# Side-chain chemistry in a minibinder against intraflagellar transport protein 25

A phenylalanine on a surface loop marked this site on intraflagellar transport protein 25 homolog, from Osteoglossocephalai. Around it lay other aromatic and aliphatic side chains, bordered by a polar, acidic loop.

Target sequence: MIDAALSSSGTQIVLASSSDENYPPENILNGNTETFWISTGMFPQEVIVRFRSLVKIALVTMHSYNVKTLKIEKNTLNDTLEFEPVAEKEFECTEGHLQTNSFSLPGTGVTHLRFIITAGYDHFVSVHRVTVDGAQE

The starting design was a 92-residue minibinder that faced the target with three strands and its second helix.

Starting sequence: GLENISPEAREILEPFLPIIEELGKRAEEKGWEFELIVKNKSLSVLLIKKGEDGVPLIIAAISVNNIDEEKDNPELVEWVKEQIKRMERKLQ

Computed backbone of the complex, before any changes:
């Protein structure tokens, strides 16, 4: 499967709750963990990604630091941005390495994923990469 | 350097730079990396520890955007002071 979250596949950030121009949310879509989005405000912090075309998701993975609680929502409606919850997970605090957390989300096509970070182990978090393994039209 | 920002943003940031640079010196003494980026209308300060495989782990962060639009905002100044205190606690 090809990572549908790559910006080279046409995927875009369409909303981010906070952004530092030197560490912008688009960094989560560039295919590496050397760059990152850093949050700059109070929780919840969110980012919405939009795929170039419909994706039938198999697996979503987030590489991050200081994230405590993540909710994932999806949108499959073309005419409205109405999101429905699909996952929630508490991440373990890590020392010396990034958190890596995966979500099996089979069965539906999506055009948008919404990542909502509701709590962190610090007042800020960093998200280094999001991957989406799936079939894209 | 402050050469890449407006005079108004420089006036707001300049009193904080010696304190921020001293914190950077302390971070380097702990073996951490320090990034200070001042450009356009923003200030970004990160304390970075290299993790396994060389991946950056962000230990502390100060991020201020659109400083020209916030130049007379006392809440911005207090927010920066608070972030400096948080960074200082990480270095103790």
């Amino acid at each position: 499967m090809i990572d549908a979250a790559l910006s080279s596949s046409g995927t875009q950030i369409v909303l981010a709750s906070s952004s530092d121009e030197n560490y912008p949310p688009e960094n989560i879509l560039n295919g590496n963990t050397e760059t990152f989005w850093i949050s700059t405000g109070m929780f919840p912090q969110e980012v919405i990604v939009r795929f170039r075309s419909l994706v039938k998701i198999a697996l979503v993975t987030m590489h991050s630091y200081n994230v405590k609680t993540l909710k994932i929502e999806k949108n499959t409606l073309n005419d409205t941005l109405e999101f429905e919850p699909v996952a929630e997970k508490e991440f373990e605090c890590t020392e010396g390495h990034l958190q890596t957390n995966s979500f099996s989300l089979p069965g539906t096509g999506v055009t948008h994923l919404r990542f909502i970070i509701t709590a962190g182990y610090d007042h800020f978090v960093s998200v280094h990469r999001v991957t989406v393994d799936g079939a894209q039209e | 350097g402050l050469e890449n920002i407006s005079p108004e943003a420089r006036e707001i940031l300049e009193p904080f730079l010696p304190i921020i640079e001293e914190l950077g010196k302390r971070a380097e003494e702990k073996g951490w990396e320090f990034e200070l980026i001042v450009k356009n209308k923003s200030l970004s300060v990160l304390l970075i520890k290299k993790g396994e495989d060389g991946v950056p782990l962000i230990i502390a962060a100060i991020s201020v955007n659109n400083i020209d639009e916030e130049k007379d905002n006392p809440e911005l100044v207090e927010w920066v002071k608070e972030q400096i205190k948080r960074m200082e606690r990480k270095l103790q």

All structures and binding outcomes described here were predicted from models of the complex, and none was measured. Each variant was made from, and compared with, the best design up to that point, called the reference. Edits always refer to the binder.

## The strands and the aromatic patch

The first variant, P56H/Q83T, changed Pro56 in strand 3, which had rested against target Glu34 and Phe36, and Gln83 in helix 2, which had hydrogen-bonded to target His123. The pair was expected to hurt badly, and the starting design remained the reference. The binder could no longer be placed with confidence. Histidine may have fitted poorly where a compact proline ring had met the target, but the helix edit could also have contributed.

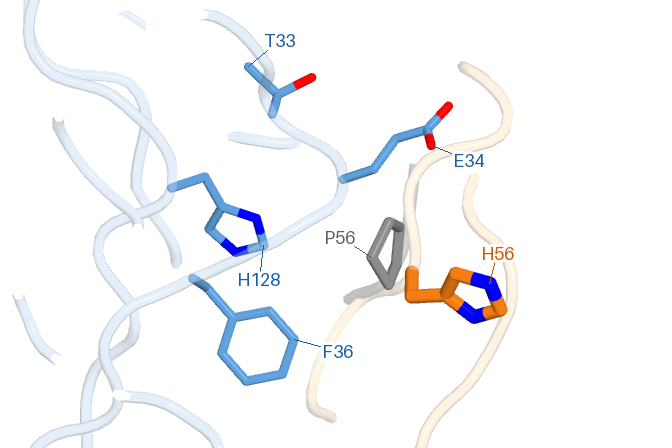
P56H is shown near target Glu34 and Phe36, with the old side chain in gray, the new one in orange and target residues in blue. Only one of the repeated predictions is pictured each time, with dashes for its possible hydrogen bonds; only those that persist from model to model count as bonds in the text.

In I37R/I58P, the binder gave up Ile37 in strand 1, which had touched target Asn22, and Ile58 in strand 3, which had lain against target Phe36, Ile38 and Phe124. This variant was expected to help and became the reference. Arg37 made a backbone hydrogen bond with target Asn22, hydrogen-bonded to target Tyr23 and lay against both. Pro58 met target Phe36 and Ser126, while binder Asn40 gained a hydrogen bond to target Glu21. Arginine plausibly suited the polar loop better than isoleucine, and proline may have stiffened the backbone, but neither edit was tested alone.

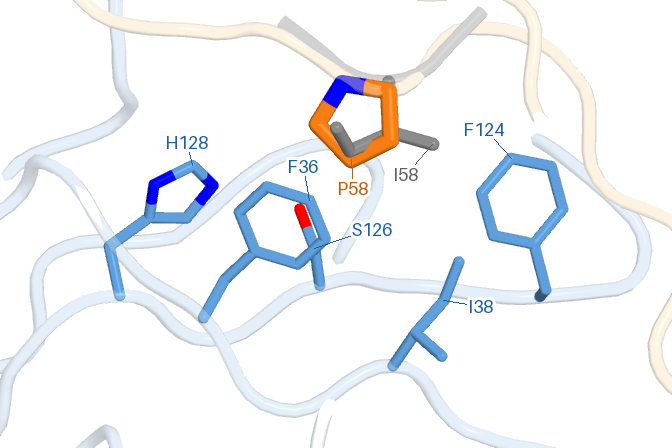
I58P is shown among target Phe36, Ile38, Phe124 and Ser126.

V55L lengthened a strand 3 side chain that had touched target Leu98. It was expected to make little difference and was not kept. Leu55 also reached target Thr33, but that extra contact apparently counted for little.

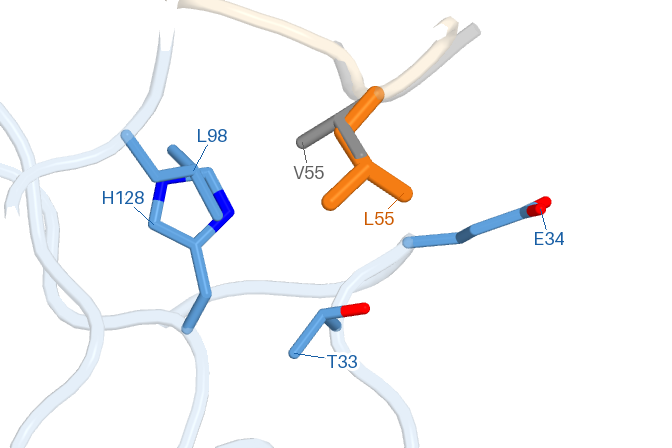
V55L is shown beside target Thr33 and Leu98.

R37L/P58D replaced Arg37, which had bonded to target Asn22 and Tyr23, and Pro58, which had sat against target Phe36 and Ser126. These edits were expected to hurt severely and were dropped. No reliable arrangement of the complex emerged. Burying aspartate among aromatic rings is generally costly, and a leucine side chain cannot form hydrogen bonds, so either edit could have been responsible.

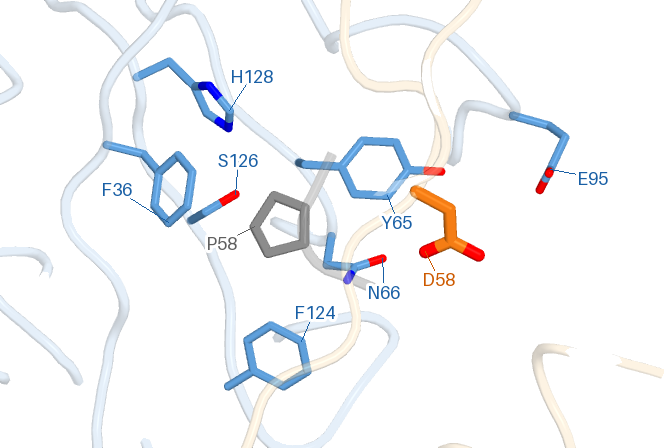
P58D is shown laid onto the reference's pose, near target Phe36, Phe124 and Ser126.

## The helix and the edges of the site

L43V/R86E shortened Leu43 in strand 2, which had only grazed target Asp20, and reversed the charge of Arg86 in helix 2, which had formed a salt bridge with target Asp122. Predicted binding stayed about level, so the reference stood. Val43 brushed target Asn22, and Glu86 found no lasting partner. Elsewhere, binder Pro58 gained contact with target Phe124, and binder Asn40 lost its packing against target Glu21. Tolerance of the charge reversal suggested that the salt bridge contributed little.

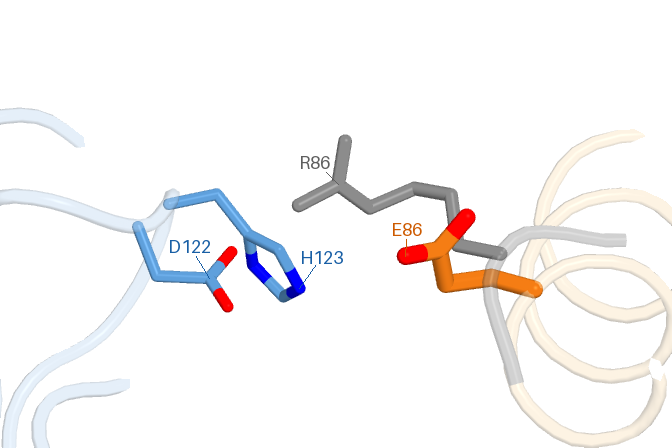
R86E is shown near target Asp122 and His123.

The next variant, V55L/R86N, altered Val55 beside target Leu98 and Arg86 opposite target Asp122. It was expected neither to help nor to hurt and was set aside. Leu55 again reached target Thr33, binder Pro58 again met target Phe124, and Asn86 made no stable contact. A positive charge at binder position 86 once more appeared dispensable.

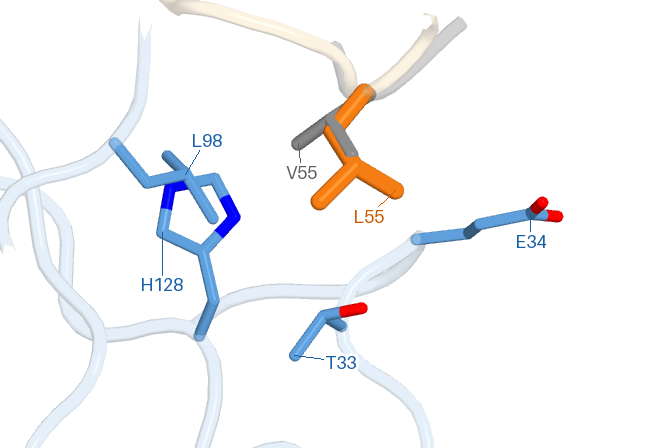
V55L is shown with target Thr33, Glu34 and Leu98.

## Across the face of the sheet

E35R/R37Q changed two strand 1 residues: Glu35, which had hydrogen-bonded to target Tyr23, and Arg37, which had engaged target Asn22 and Tyr23. Little net effect was expected, and neither edit was carried forward. Arg35 skimmed target Tyr23 and Phe36, while Gln37 merely rested against target Asn22. Binder Arg86 lost its salt bridge. New contacts may have compensated, including binder Lys39 against target Asn22 and a hydrogen bond from binder Ser42 to target Glu21.

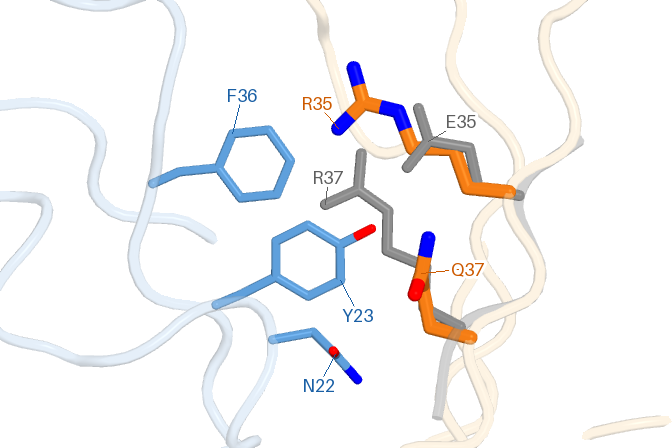
E35R/R37Q is shown near target Asn22, Tyr23 and Phe36.

S44Y/P58Y put tyrosines in place of Ser44 in strand 2, a hydrogen-bond partner of target Asp20 and Asn22, and Pro58, a neighbor of target Phe36 and Ser126. The combination was expected to hurt greatly and was discarded. Modeling gave no dependable placement of the binder. Both old residues were small and already lay against the target, so either ring may have lacked room.

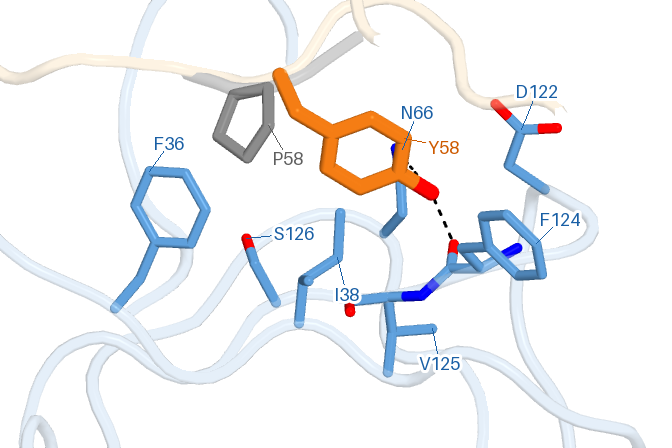
P58Y is shown among target Phe36, Ile38, Phe124 and Ser126.

With K39S/P58F, Lys39 in strand 1, which had lain along target Glu21, became serine, and Pro58, beside target Phe36 and Ser126, became phenylalanine. This too was expected to hurt severely, leaving the reference unchanged. The bound position was again uncertain. Aspartate, tyrosine and phenylalanine at binder position 58 had each accompanied a large predicted loss, suggesting a preference for compact nonpolar residues, although a second edit was always present.

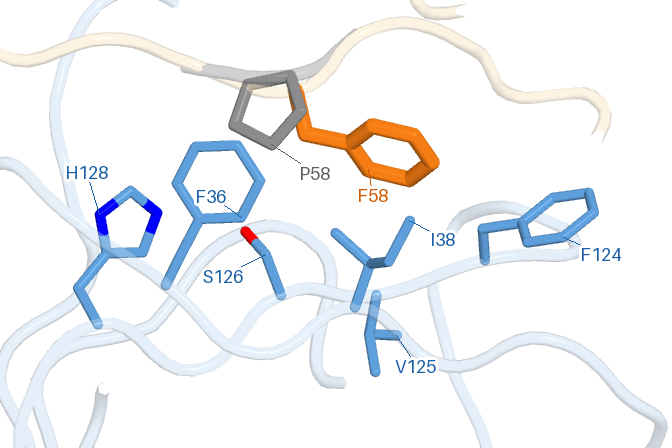
P58F is shown with target Phe36, Ile38, Phe124 and His128.

## Strand 3 and the acidic loop

A60Y/S63R enlarged Ala60, which had scarcely reached target Phe124, and Ser63, which had hydrogen-bonded to target Asp20 and touched target Thr40. The expected effect was about neutral, and the variant was not retained. Tyr60 met target His123, and Arg63 formed salt bridges with target Asp20 and Glu21 while staying against Thr40. Binder Arg37 traded target Tyr23 for Asp20, and binder Asn40 lost its hydrogen bond to target Glu21. Those losses, or the cost of pulling charges away from water, may have offset the new pairings.

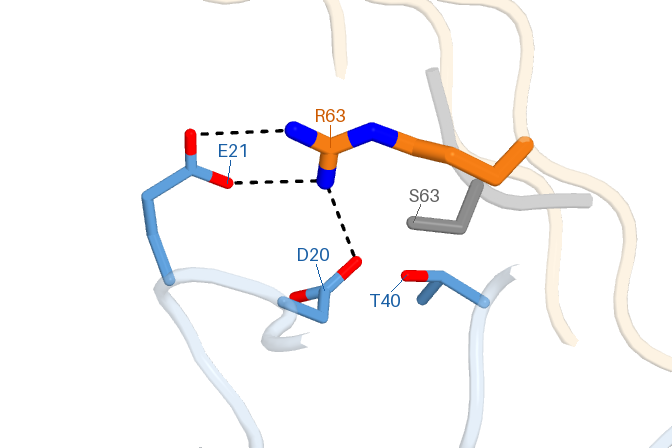
S63R is shown beside target Asp20, Glu21 and Thr40.

S63Y changed only that serine, with its contacts to target Asp20 and Thr40. The edit was expected to help, and this variant became the reference. Tyr63 preserved the hydrogen bond and laid its ring against target Asp20, Ile38 and Thr40. Binder Arg37 left target Tyr23 for a salt bridge with Asp20, binder Lys39 paired with target Glu21, and binder Glu35 settled against target Tyr23. Tyrosine probably suited this boundary between polar and nonpolar surface because it offered both a hydroxyl and a broad packing face.

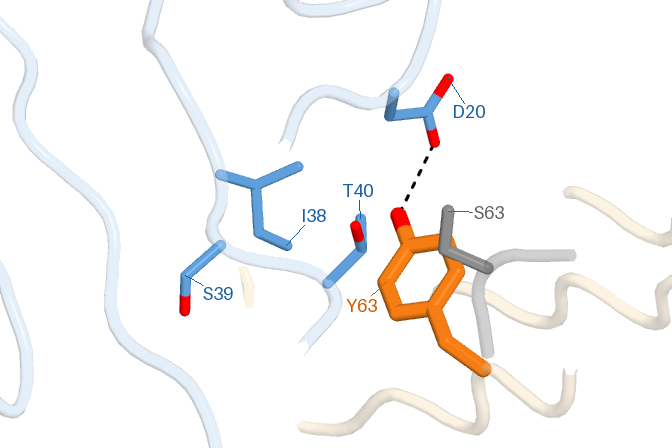
S63Y is shown with target Asp20, Ile38 and Thr40.

## Around the rim

R86K exchanged the helix arginine paired with target Asp122 for another positive residue. No appreciable change was expected, and the reference kept its arginine. Lys86 formed the same salt bridge, as might be anticipated for a conservative substitution.

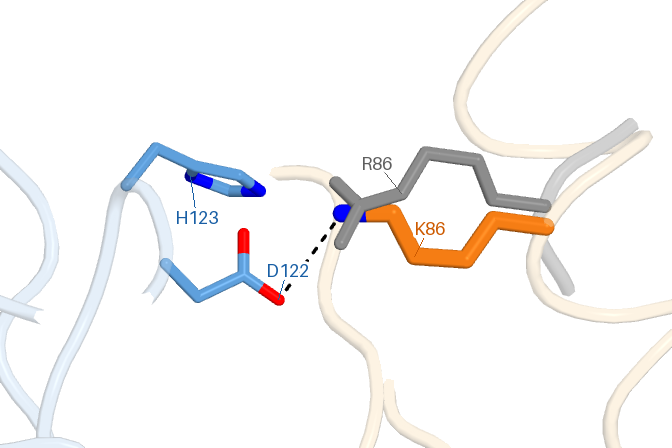
R86K is shown near target Asp122 and His123.

E33R/I59V altered Glu33 in strand 1, which had no consistent target contact, and Ile59 in strand 3, which had lightly brushed target Tyr65, Asp122 and Phe124. The prediction hardly moved, and both edits were left behind. Arg33 just reached target Tyr23, Val59 rested on target Tyr65, and binder Lys39 added packing against target Glu21. These adjustments were presumably too minor to matter.

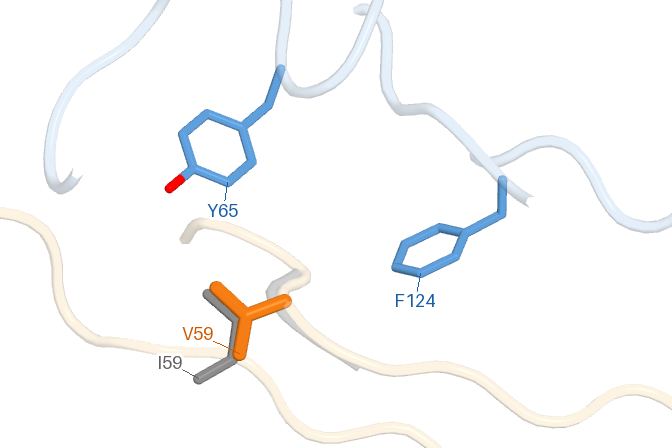
I59V is shown with target Tyr65 and Phe124.

S42R/R86K replaced Ser42 in strand 2, which had lacked a stable target partner, along with Arg86, the partner of target Asp122. Together the edits were expected to help, and both entered the reference. Arg42 hydrogen-bonded to the backbone of target Ser19 and to target Thr40, whereas Lys86 now only grazed target Asp122. Binder Lys39 also packed against target Glu21. Because R86K alone had been neutral, the gain most likely came from Arg42, whose long side chain could span a gap that serine could not.

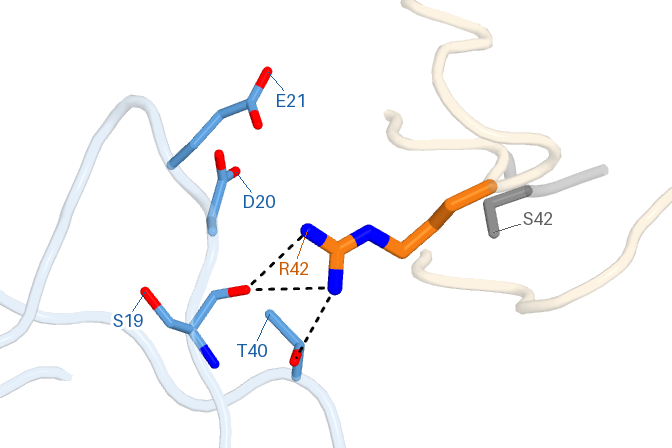
S42R is shown near target Ser19, Asp20, Glu21 and Thr40.

## Strand 3 beside target Ile38

E35Q/Y63V removed the charge from Glu35, a hydrogen-bond partner of target Tyr23, and the ring from Tyr63, which had covered target Asp20, Ile38 and Thr40. The variant was expected to hurt and was not adopted. Gln35 preserved the contacts of glutamate, but Val63 touched only target Thr40, and binder Arg42 lost its bond to that residue. New hydrogen bonds from binder Ser44 and Asn65 apparently did not compensate. The contacts pointed to Y63V as the likelier cause, though it was not isolated.

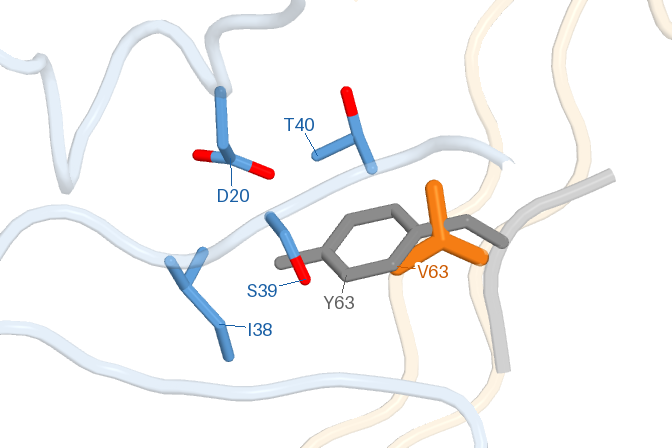
Y63V is shown beside target Asp20, Ile38 and Thr40.

K49L/A61L placed leucines at Lys49 in strand 2, which had skimmed target Glu95 and Gly96, and at Ala61, which had touched target Phe124 and made a backbone hydrogen bond with target His123. Expected to hurt, this pair was also dropped. Leu49 made no lasting contact, while Leu61 kept alanine's interactions and added target Ile38. However, binder Arg42 lost its hydrogen bonds to target Ser19 and Thr40, and binder Ile48 came away from target Tyr23. Extra bulk at position 61 may have shifted the sheet, although an effect of K49L could not be excluded.

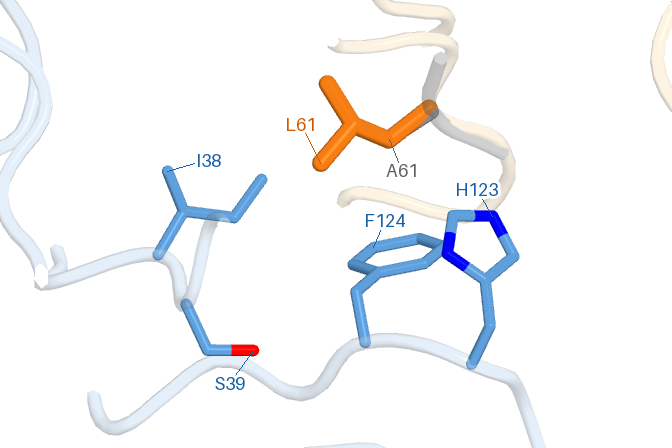
A61L is shown among target Ile38, His123 and Phe124.

## The whole interface

The best design overall was the S42R/R86K variant, which carried I37R/S42R/I58P/S63Y/R86K relative to the start. It was predicted to bind far better than the starting design, with a confidently modeled interface.

Final sequence: GLENISPEAREILEPFLPIIEELGKRAEEKGWEFELRVKNKRLSVLLIKKGEDGVPLPIAAIYVNNIDEEKDNPELVEWVKEQIKKMERKLQ

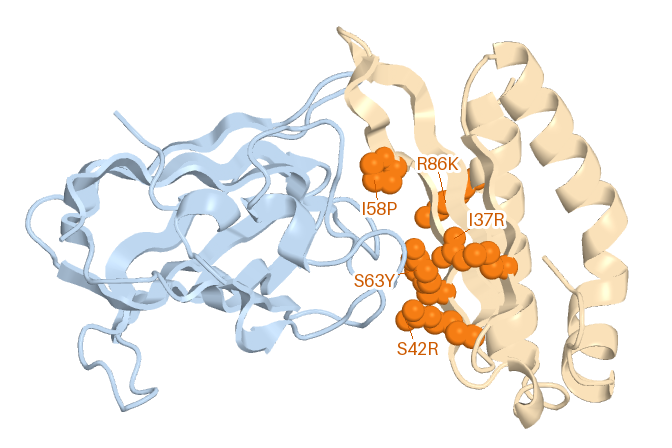
The whole final complex is shown with the target in pale blue, the binder in pale orange and the side chains that differ from the start as orange spheres.

The predictions favored a largely nonpolar strand 3 across the target's aromatic patch. Binder Pro56 and Pro58 met target Phe36, binder Leu57 lay against target Tyr65 and the loop from Gly96 to Leu98, and a small residue at binder position 61 fitted against target Phe124. From strand 2, Leu46 and Ile48 covered target Tyr23, and Glu52 made a backbone hydrogen bond with target Gly96.

Toward the acidic loop, the best-supported preferences were tyrosine at binder position 63, combining packing with a hydrogen bond, and a long hydrogen-bond donor, arginine, at position 42. Binder Arg37 and Lys39 complemented target Asp20 and Glu21, although a variant with further positive charge at position 63 brought no predicted gain. Binder positions 55 and 86 tolerated the substitutions tried.

The predictions disfavored variants with aspartate or an aromatic ring at binder position 58, histidine at 56, leucine at 61 or valine at 63. Each came with a second edit, so these remained inferences, but together they argued for keeping the side chains at 56, 58 and 61 compact and nonpolar and placing longer hydrogen-bonding ones beside the acidic loop.